The starting design is a 77-residue minibinder that rests two helices against a PIN domain-containing protein from Rickettsia.

Target sequence: MKLLVLRLSKMIGIDTNILTRTFLEDDKIQGKAAQNFLKNNITSKIFIASYALLEFVWVLKVNKFTRQEIYETVINLIDNSGFIIGHQDIIISATEQYIKGKADFADYIIIAEGEVNSANKFITFDKDLVREVKNASYP

Starting binder sequence: SEEAEYKELLRQLQSFYERFGRKYRHWKRLYDAVEGDDEEAQFIRRWYRVWAGFYRIFDILVTGLEAVLAAMEAAAN

Modelled complex:
Amino acid sequence: MKLLVLRLSKMIGIDTNILTRTFLEDDKIQGKAAQNFLKNNITSKIFIASYALLEFVWVLKVNKFTRQEIYETVINLIDNSGFIIGHQDIIISATEQYIKGKADFADYIIIAEGEVNSANKFITFDKDLVREVKNASYP
Amino acid sequence: SEEAEYKELLRQLQSFYERFGRKYRHWKRLYDAVEGDDEEAQFIRRWYRVWAGFYRIFDILVTGLEAVLAAMEAAAN
Repeated sequence: MKLLVLRLSKMIGIDTNILTRTFLEDDKIQGKAAQNFLKNNITSKIFIASYALLEFVWVLKVNKFTRQEIYETVINLIDNSGFIIGHQDIIISATEQYIKGKADFADYIIIAEGEVNSANKFITFDKDLVREVKNASYP
Repeated sequence: SEEAEYKELLRQLQSFYERFGRKYRHWKRLYDAVEGDDEEAQFIRRWYRVWAGFYRIFDILVTGLEAVLAAMEAAAN
């Protein structure tokens, strides 16, 4: 749902560490470098790959963020005009399933990607997914 | 035009900037007052980090874009 197109000629991808330095301020030097990057690239689109977002969610979990806190952080990364998220439809679906379920965020990306690609079944050993996902079963 | 594109971008960013600013100010007040390391303190500190992060990003984007637009207008005169 991004309505914004900054410039047609420039899009700059960022990795997970740009996000962690910005949100967690766990490295003063790199945090300042990340801020300077933003200041110098205000007119460029900022792209977050889906794998970088997944890794960032794992970092939040390691830093003791709850599911609700992770959900709200991800929703605000998706629903704003400053960022473009890779595989946005998959990430939106995974995020909405994540807050309603009990499994890890990565599991819901797997489920959502399968749904987008018309997978009829998911086979898993995860009891939470079997309980939650209509088309999931044990082998 | 480039100027029109930047004005539209600024317009789109403003509502997020205002929302994130309100959240940031609320949680900063709690963060500045909180002591100890119990569950309530940890909760307040985590939420503060979230809203401070969003506010910081959007403050940079919005104020930087305002400066770019001001420079473009000055150059046109």

Binder helix 2 supplies most of the interface, running from the target's Phe65 and Glu69, past Phe23, to Ile42. Helix 1 lies alongside, meeting target Thr43, Asn76 and Asp79 through Ser81. All structures and outcomes here are computed predictions, with no binding measurements behind them. Each variant is made from, and compared with, the best design so far.

## Variant 1: L9G/F20I/F58R/I60V

In helix 1, Leu9 grazes target Ser81 and Phe20 meets Asn76; in helix 2, Phe58 touches target Asn80 and Ile60 covers Gln35, Leu38 and Lys39. The calculation strongly disfavors the set, which is dropped. No reliable pose emerges, though glycine may weaken helix 1 and arginine may be hard to bury.

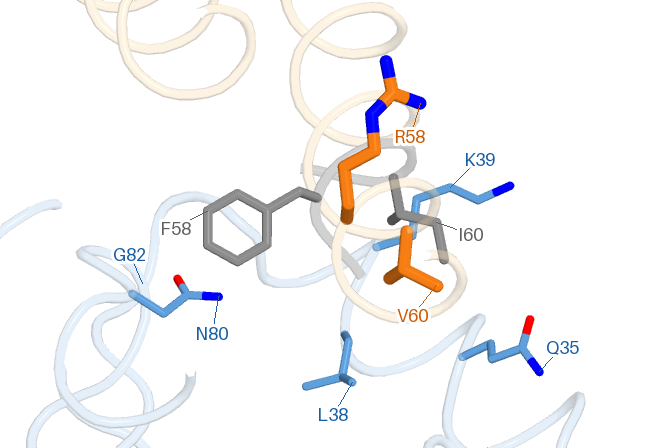
I60V and F58R, with old side chains gray, new ones orange, and target Gln35, Leu38, Lys39 and Asn80 blue. In every panel, a dashed line is a polar contact in that particular model; the text goes by what most predictions agree on, which may be fewer bonds.

## Variant 2: W47N

Trp47, on binder helix 2, lies against target Glu69 and Glu72. Asparagine is expected to reduce affinity and is not kept. The resulting pose is uncertain, but this version of the interface may depend on the broad indole surface.

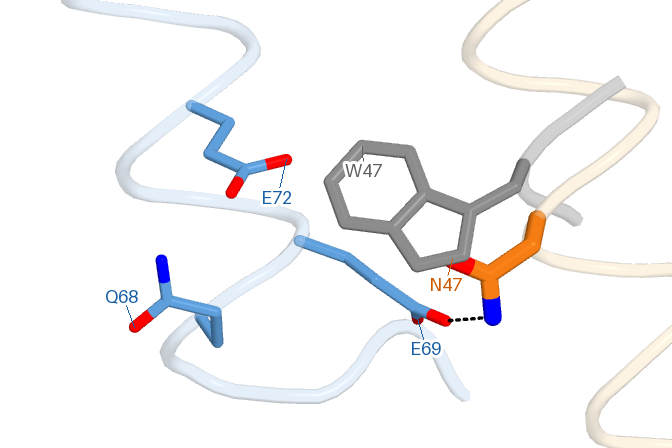
W47N beside target Gln68, Glu69 and Glu72.

## Variant 3: F43E/F58L/L61Q/G64A

Along helix 2, Phe43 brushes target Glu69, Phe58 meets Asn80, and Leu61 rests on Ile42, which Gly64 scarcely reaches. The combination is predicted to stabilize the complex and is carried forward. Gln61 still touches target Ile42 and hydrogen-bonds to Asn80, while Ala64 contacts Lys39 and Ile42; binder Glu43 and Leu58 make only glancing contact. The new bond and alanine's helix preference may both help, but neither is isolated.

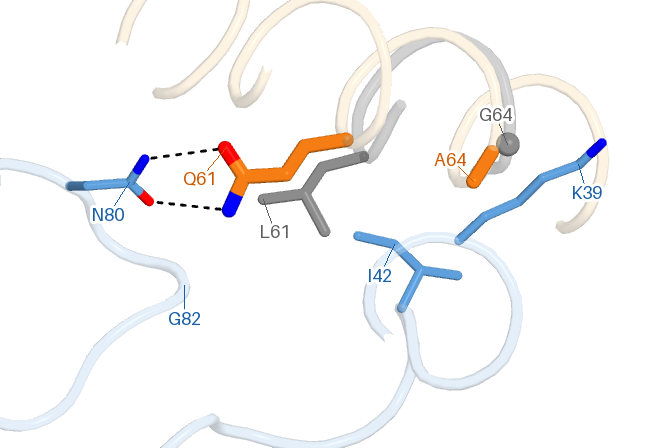
L61Q and G64A with target Lys39, Ile42 and Asn80.

## Variant 4: F20V

The ring of Phe20 extends from helix 1 to target Asn76. Valine is strongly favored by the calculation and is retained. It makes no lasting target contact, but binder Phe16 and Trp51 now reach Asn76, suggesting that the ring was crowding its neighbors.

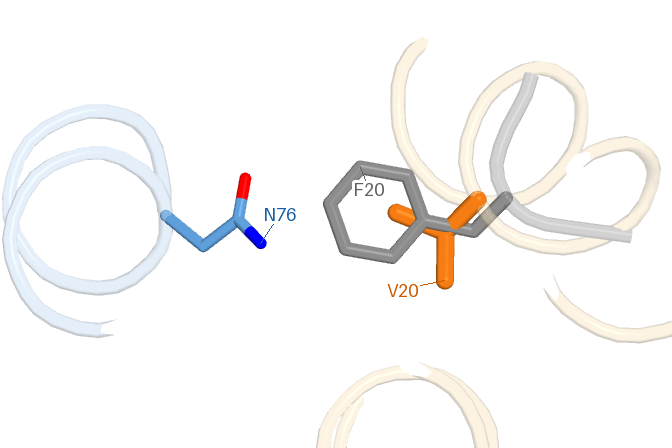
F20V near target Asn76.

## Variant 5: F16W/R46P

Binder Phe16 covers target Asn76, Asp79 and Asn80, while Arg46 leans on Phe65 and forms a salt bridge with Glu69. The pair is predicted to destabilize the complex greatly and is discarded. Trp16 loses target Asn80, and Pro46 only skims arginine's former partners. Proline probably distorts helix 2, although tryptophan's bulk may contribute.

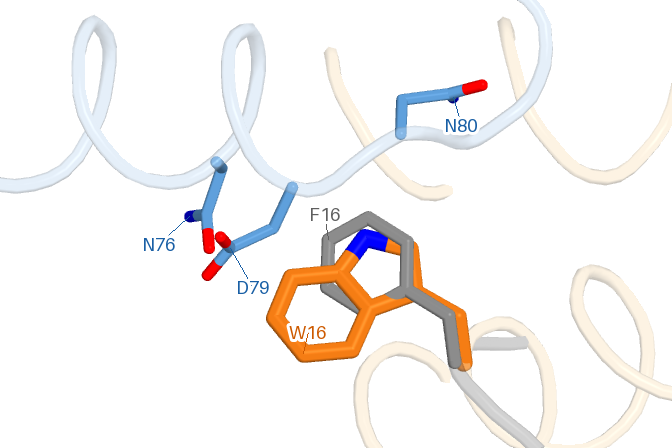
F16W against target Asn76, Asp79 and Asn80.

## Variant 6: Q12S/I57H

Gln12 on helix 1 hydrogen-bonds to target Ser81, and Ile57 on helix 2 sits against Thr22 and Phe83. Affinity is expected to fall sharply, so neither mutation stays. Ser12 preserves the bond, His57 contacts target Phe23, Leu38 and Phe83, and binder Ile60 loses Leu38. A polar imidazole in this hydrophobic patch is the likelier problem.

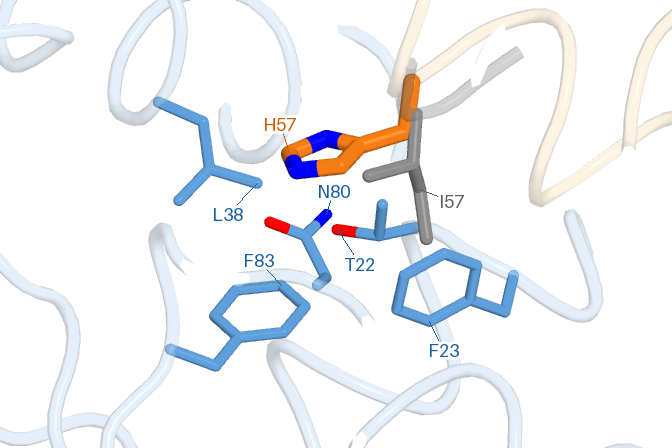
I57H among target Thr22, Phe23, Leu38 and Phe83.

## Variant 7: L13S/R46Y/V50L/R56Q

Binder Leu13 skirts the target's Asn80–Gly82 loop. Arg46 and Val50 share target Phe65, with Arg46 also pairing with Glu69, and Arg56 engages Glu25 and the Thr22 backbone. Heavily disfavored by the calculation, the variant is set aside. Its placement is too uncertain to interpret, though removing both arginines plausibly weakens attraction to the target's glutamates.

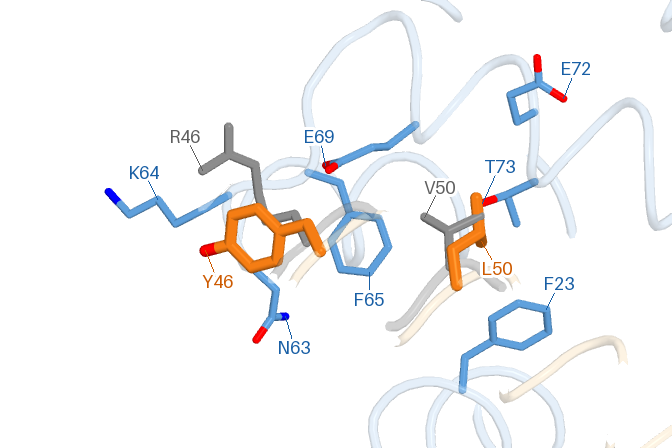
R46Y and V50L with target Phe23, Phe65, Glu69 and Glu72.

## Variant 8: F54L

Midway along helix 2, Phe54 contacts target Phe23, Thr73, Asn76 and Leu77. Leucine is expected to enhance affinity and joins the design. It keeps all these partners except Leu77, and binder Val50 gains target Glu69. A smaller hydrophobic side chain may let the helix settle more comfortably.

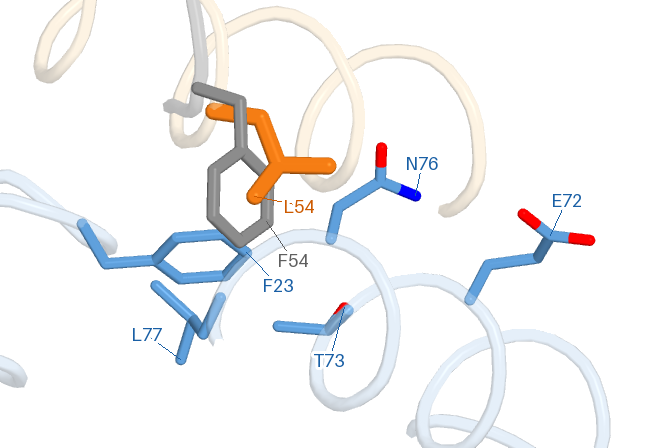
F54L facing target Phe23, Thr73, Asn76 and Leu77.

## Variant 9: R46Q

Binder Arg46 lies across target Phe65 and pairs its charge with Glu69. Predicted stability is about the same with glutamine, so arginine remains. Gln46 instead hydrogen-bonds to the backbone of target Asn63 and Lys64, which may offset the lost salt bridge.

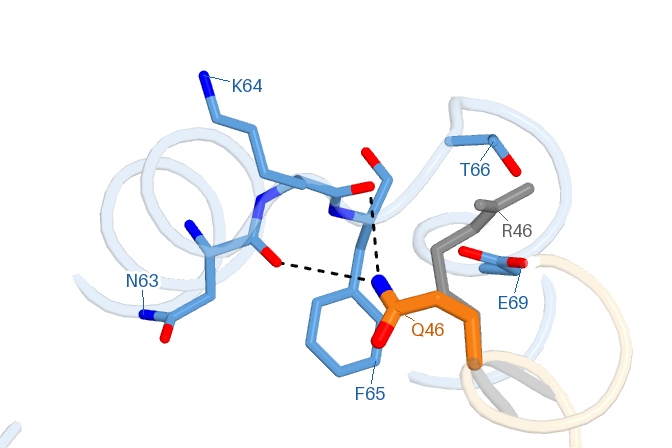
R46Q near target Asn63, Lys64, Phe65 and Glu69.

## Variant 10: E43R/R49V/W51H/R56H

On helix 2, Glu43 grazes target Glu69, Arg49 meets Phe65, and Trp51 meets Asn76. Arg56 bonds to target Glu25 and the backbone of Thr22 and Phe23. The set is predicted to destabilize the complex and is not adopted. Arg43 and Val49 keep similar contacts, but His51 only brushes target Glu72, and His56 hardly reaches Glu25. Those weakened contacts may account for the decline, despite a new salt bridge from binder Lys23 to Glu72.

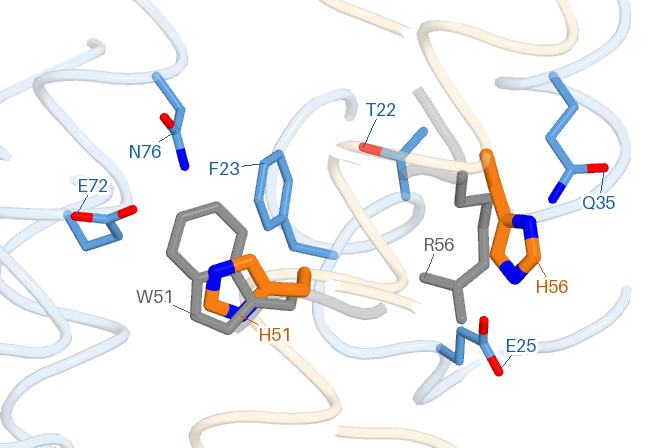
R56H and W51H with target Thr22, Phe23, Glu25, Glu72 and Asn76.

## Variant 11: Q12N/G53V/R56K/L65W

Binder Gln12 bonds to target Ser81, Gly53 lightly touches Phe23, Arg56 holds Glu25 and the nearby backbone, and Leu65 rests on Ile42. A large predicted loss of affinity rules the variant out. Asn12 disengages, Val53 presses on target Thr22 and Phe23, Lys56 bonds to Gln35 instead, and Trp65 shifts to Thr43. Losing arginine's network and crowding position 53 are both plausible causes.

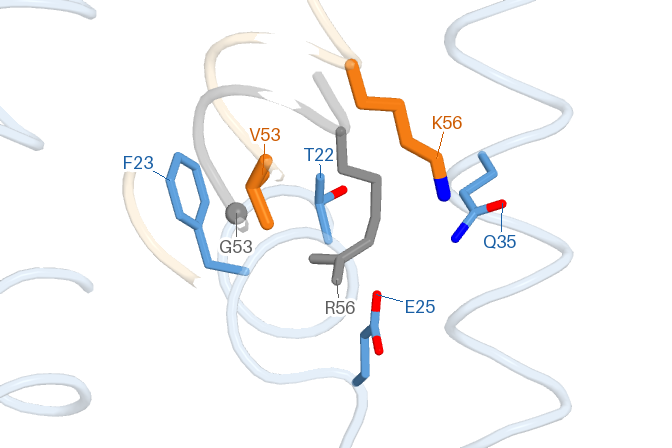
R56K and G53V beside target Thr22, Phe23, Glu25 and Gln35.

## Variant 12: L13Y

Leu13 on helix 1 is only loosely in touch with target Asn80, Ser81 and Gly82. The calculation shows no clear preference, and leucine stays. Tyr13 contacts target Ser81 and bonds to the Gly82 backbone, but binder Gln12 loses Ser81, apparently an even trade.

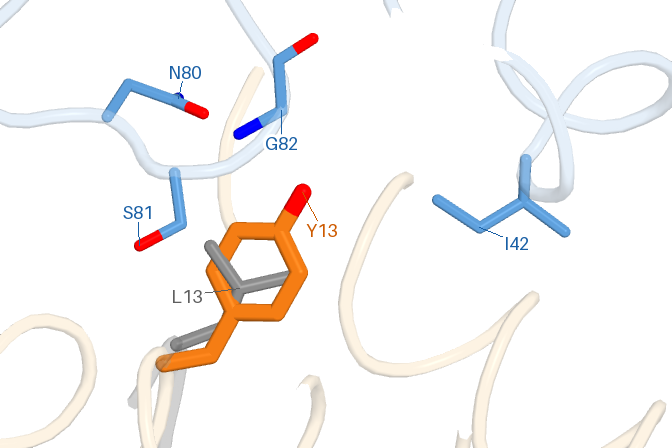
L13Y beside target Asn80, Ser81 and Gly82.

## Variant 13: Q12V/L54G/I60K/A64F

Binder Gln12 bonds to target Ser81, and Leu54 contacts Phe23, Thr73 and Asn76. Ile60 and Ala64 together cover target Gln35, Leu38, Lys39 and Ile42. These mutations are predicted to destabilize the complex severely and are dropped. There is no trustworthy pose, but glycine could leave a central cavity while lysine and phenylalanine disturb packing farther along.

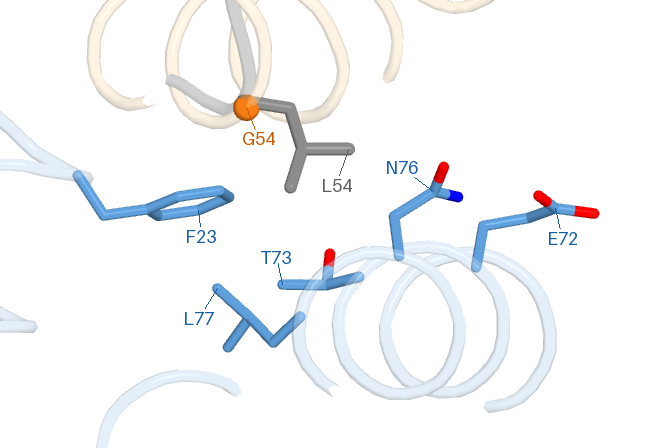
L54G, laid onto the earlier design's pose, with target Phe23, Thr73, Asn76 and Leu77.

## Variant 14: Y6H/Q12K/F16L/W47N

On helix 1, Tyr6 meets target Thr43, Gln12 bonds to Ser81, and Phe16 covers Asn76, Asp79 and Asn80. Trp47 spans target Gln68, Glu69 and Glu72. Expected affinity is essentially unchanged, and the best design so far stands. His6, Lys12 and Leu16 preserve most packing, Asn47 hydrogen-bonds to target Glu69, and binder Trp51 gains Glu72. W47N, disfavored earlier, may be cushioned by its companions or by the mutations adopted since.

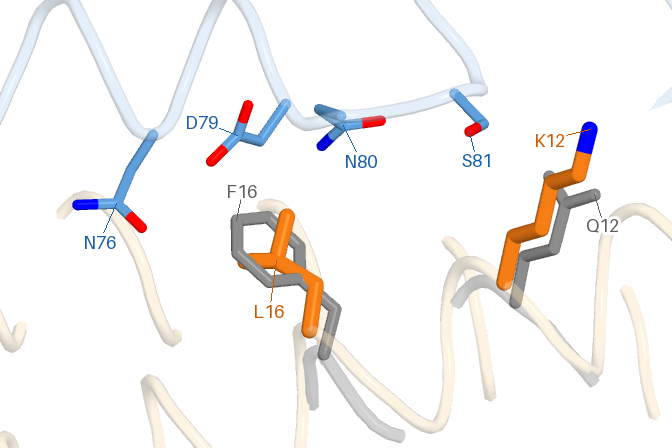
F16L and Q12K with target Asn76, Asp79, Asn80 and Ser81.

## Variant 15: V50R

Val50 on helix 2 nestles against target Phe65 and Glu69. The calculation strongly disfavors arginine, so valine is kept. Arg50 adds a salt bridge to target Glu72 and a bond to the Glu69 backbone, yet binder Phe16, Arg46 and Trp47 lose target Asp79, Phe65 and Gln68, respectively. Accommodating a long, charged side chain probably costs more than its bonds return.

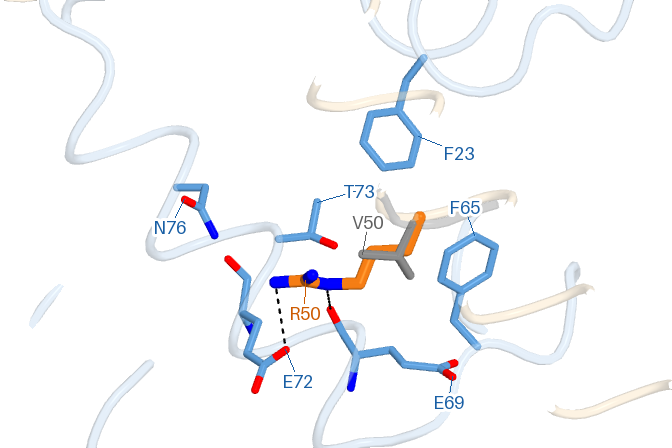
V50R among target Phe65, Glu69 and Glu72.

## Variant 16: F16A/R49L

Binder Phe16 lies over target Asn76, Asp79 and Asn80, and Arg49 leans on Phe65. Together the mutations are expected to enhance affinity, and both are carried forward. Ala16 only grazes target Asp79, which now forms a salt bridge with binder Arg19. Leu49 keeps target Phe65, while Trp51 gains Glu72 and Leu54 gains Leu77. Either extra room at position 16 or a more hydrophobic partner for Phe65 could be responsible.

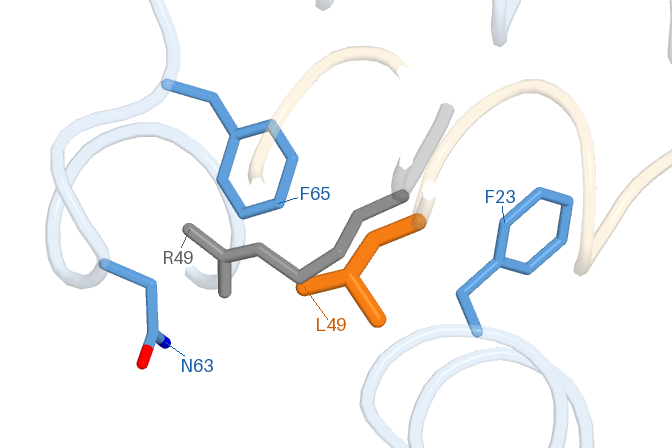
R49L near target Phe23, Asn63 and Phe65.

## Variant 17: A67E

Ala67, late in helix 2, has no persistent target contact. Glutamate leaves predicted stability about level and is not adopted. It also stays clear of the target, presumably facing solvent.

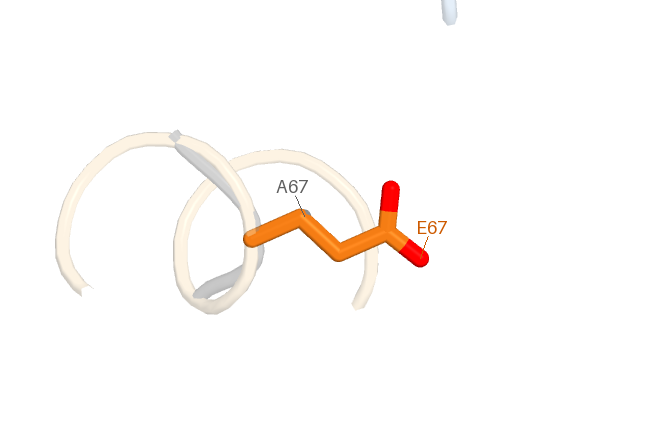
A67E, with no target residue close enough to draw.

## Variant 18: L49M

Binder Leu49 rests on target Phe65. Methionine fares about equally in the calculation, so leucine remains. Met49 reaches target Leu24 as well as Phe65, but ordering its more flexible chain may cancel the benefit.

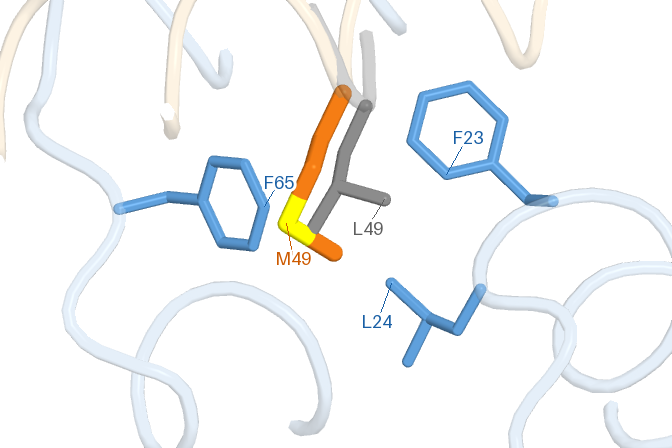
L49M with target Phe23, Leu24 and Phe65.

## What the predictions favor

The best design overall is variant 16, which carries F16A/F20V/F43E/R49L/F54L/F58L/L61Q/G64A and is predicted to form a far more stable complex than the start, with a confidently modelled interface.

Final binder sequence: SEEAEYKELLRQLQSAYERVGRKYRHWKRLYDAVEGDDEEAQEIRRWYLVWAGLYRILDIQVTALEAVLAAMEAAAN

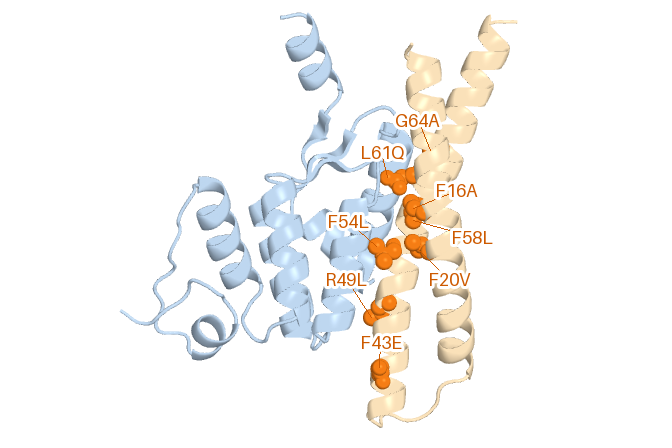
The final complex, with the target pale blue, the binder pale orange and side chains that differ from the start as orange spheres.

The predictions favor moderately sized hydrophobic side chains along binder helix 2: Leu49 and Val50 on target Phe65, Leu54 on Phe23 and Leu77, Ile57 on Phe23 and Phe83, Ile60 on Leu38, and Ala64 and Leu65 on Ile42. Binder Trp47 and Trp51 flank this stripe around target Glu72.

Polar partners line the edges: binder Arg56 with target Glu25 and the Thr22 backbone, Gln61 with Asn80, Arg19 with Asn76 and Asp79, and Gln12 with Ser81. Binder position 46 accepts arginine or glutamine, and helix 1 appears best served by small residues at 20 and perhaps 16.

The calculations argue most directly against arginine at binder position 50 and phenylalanine at 20 or 54. Less certainly, because these mutations come in groups, they disfavor proline at 46, glycine at 54, histidine at 57 and replacing Arg56.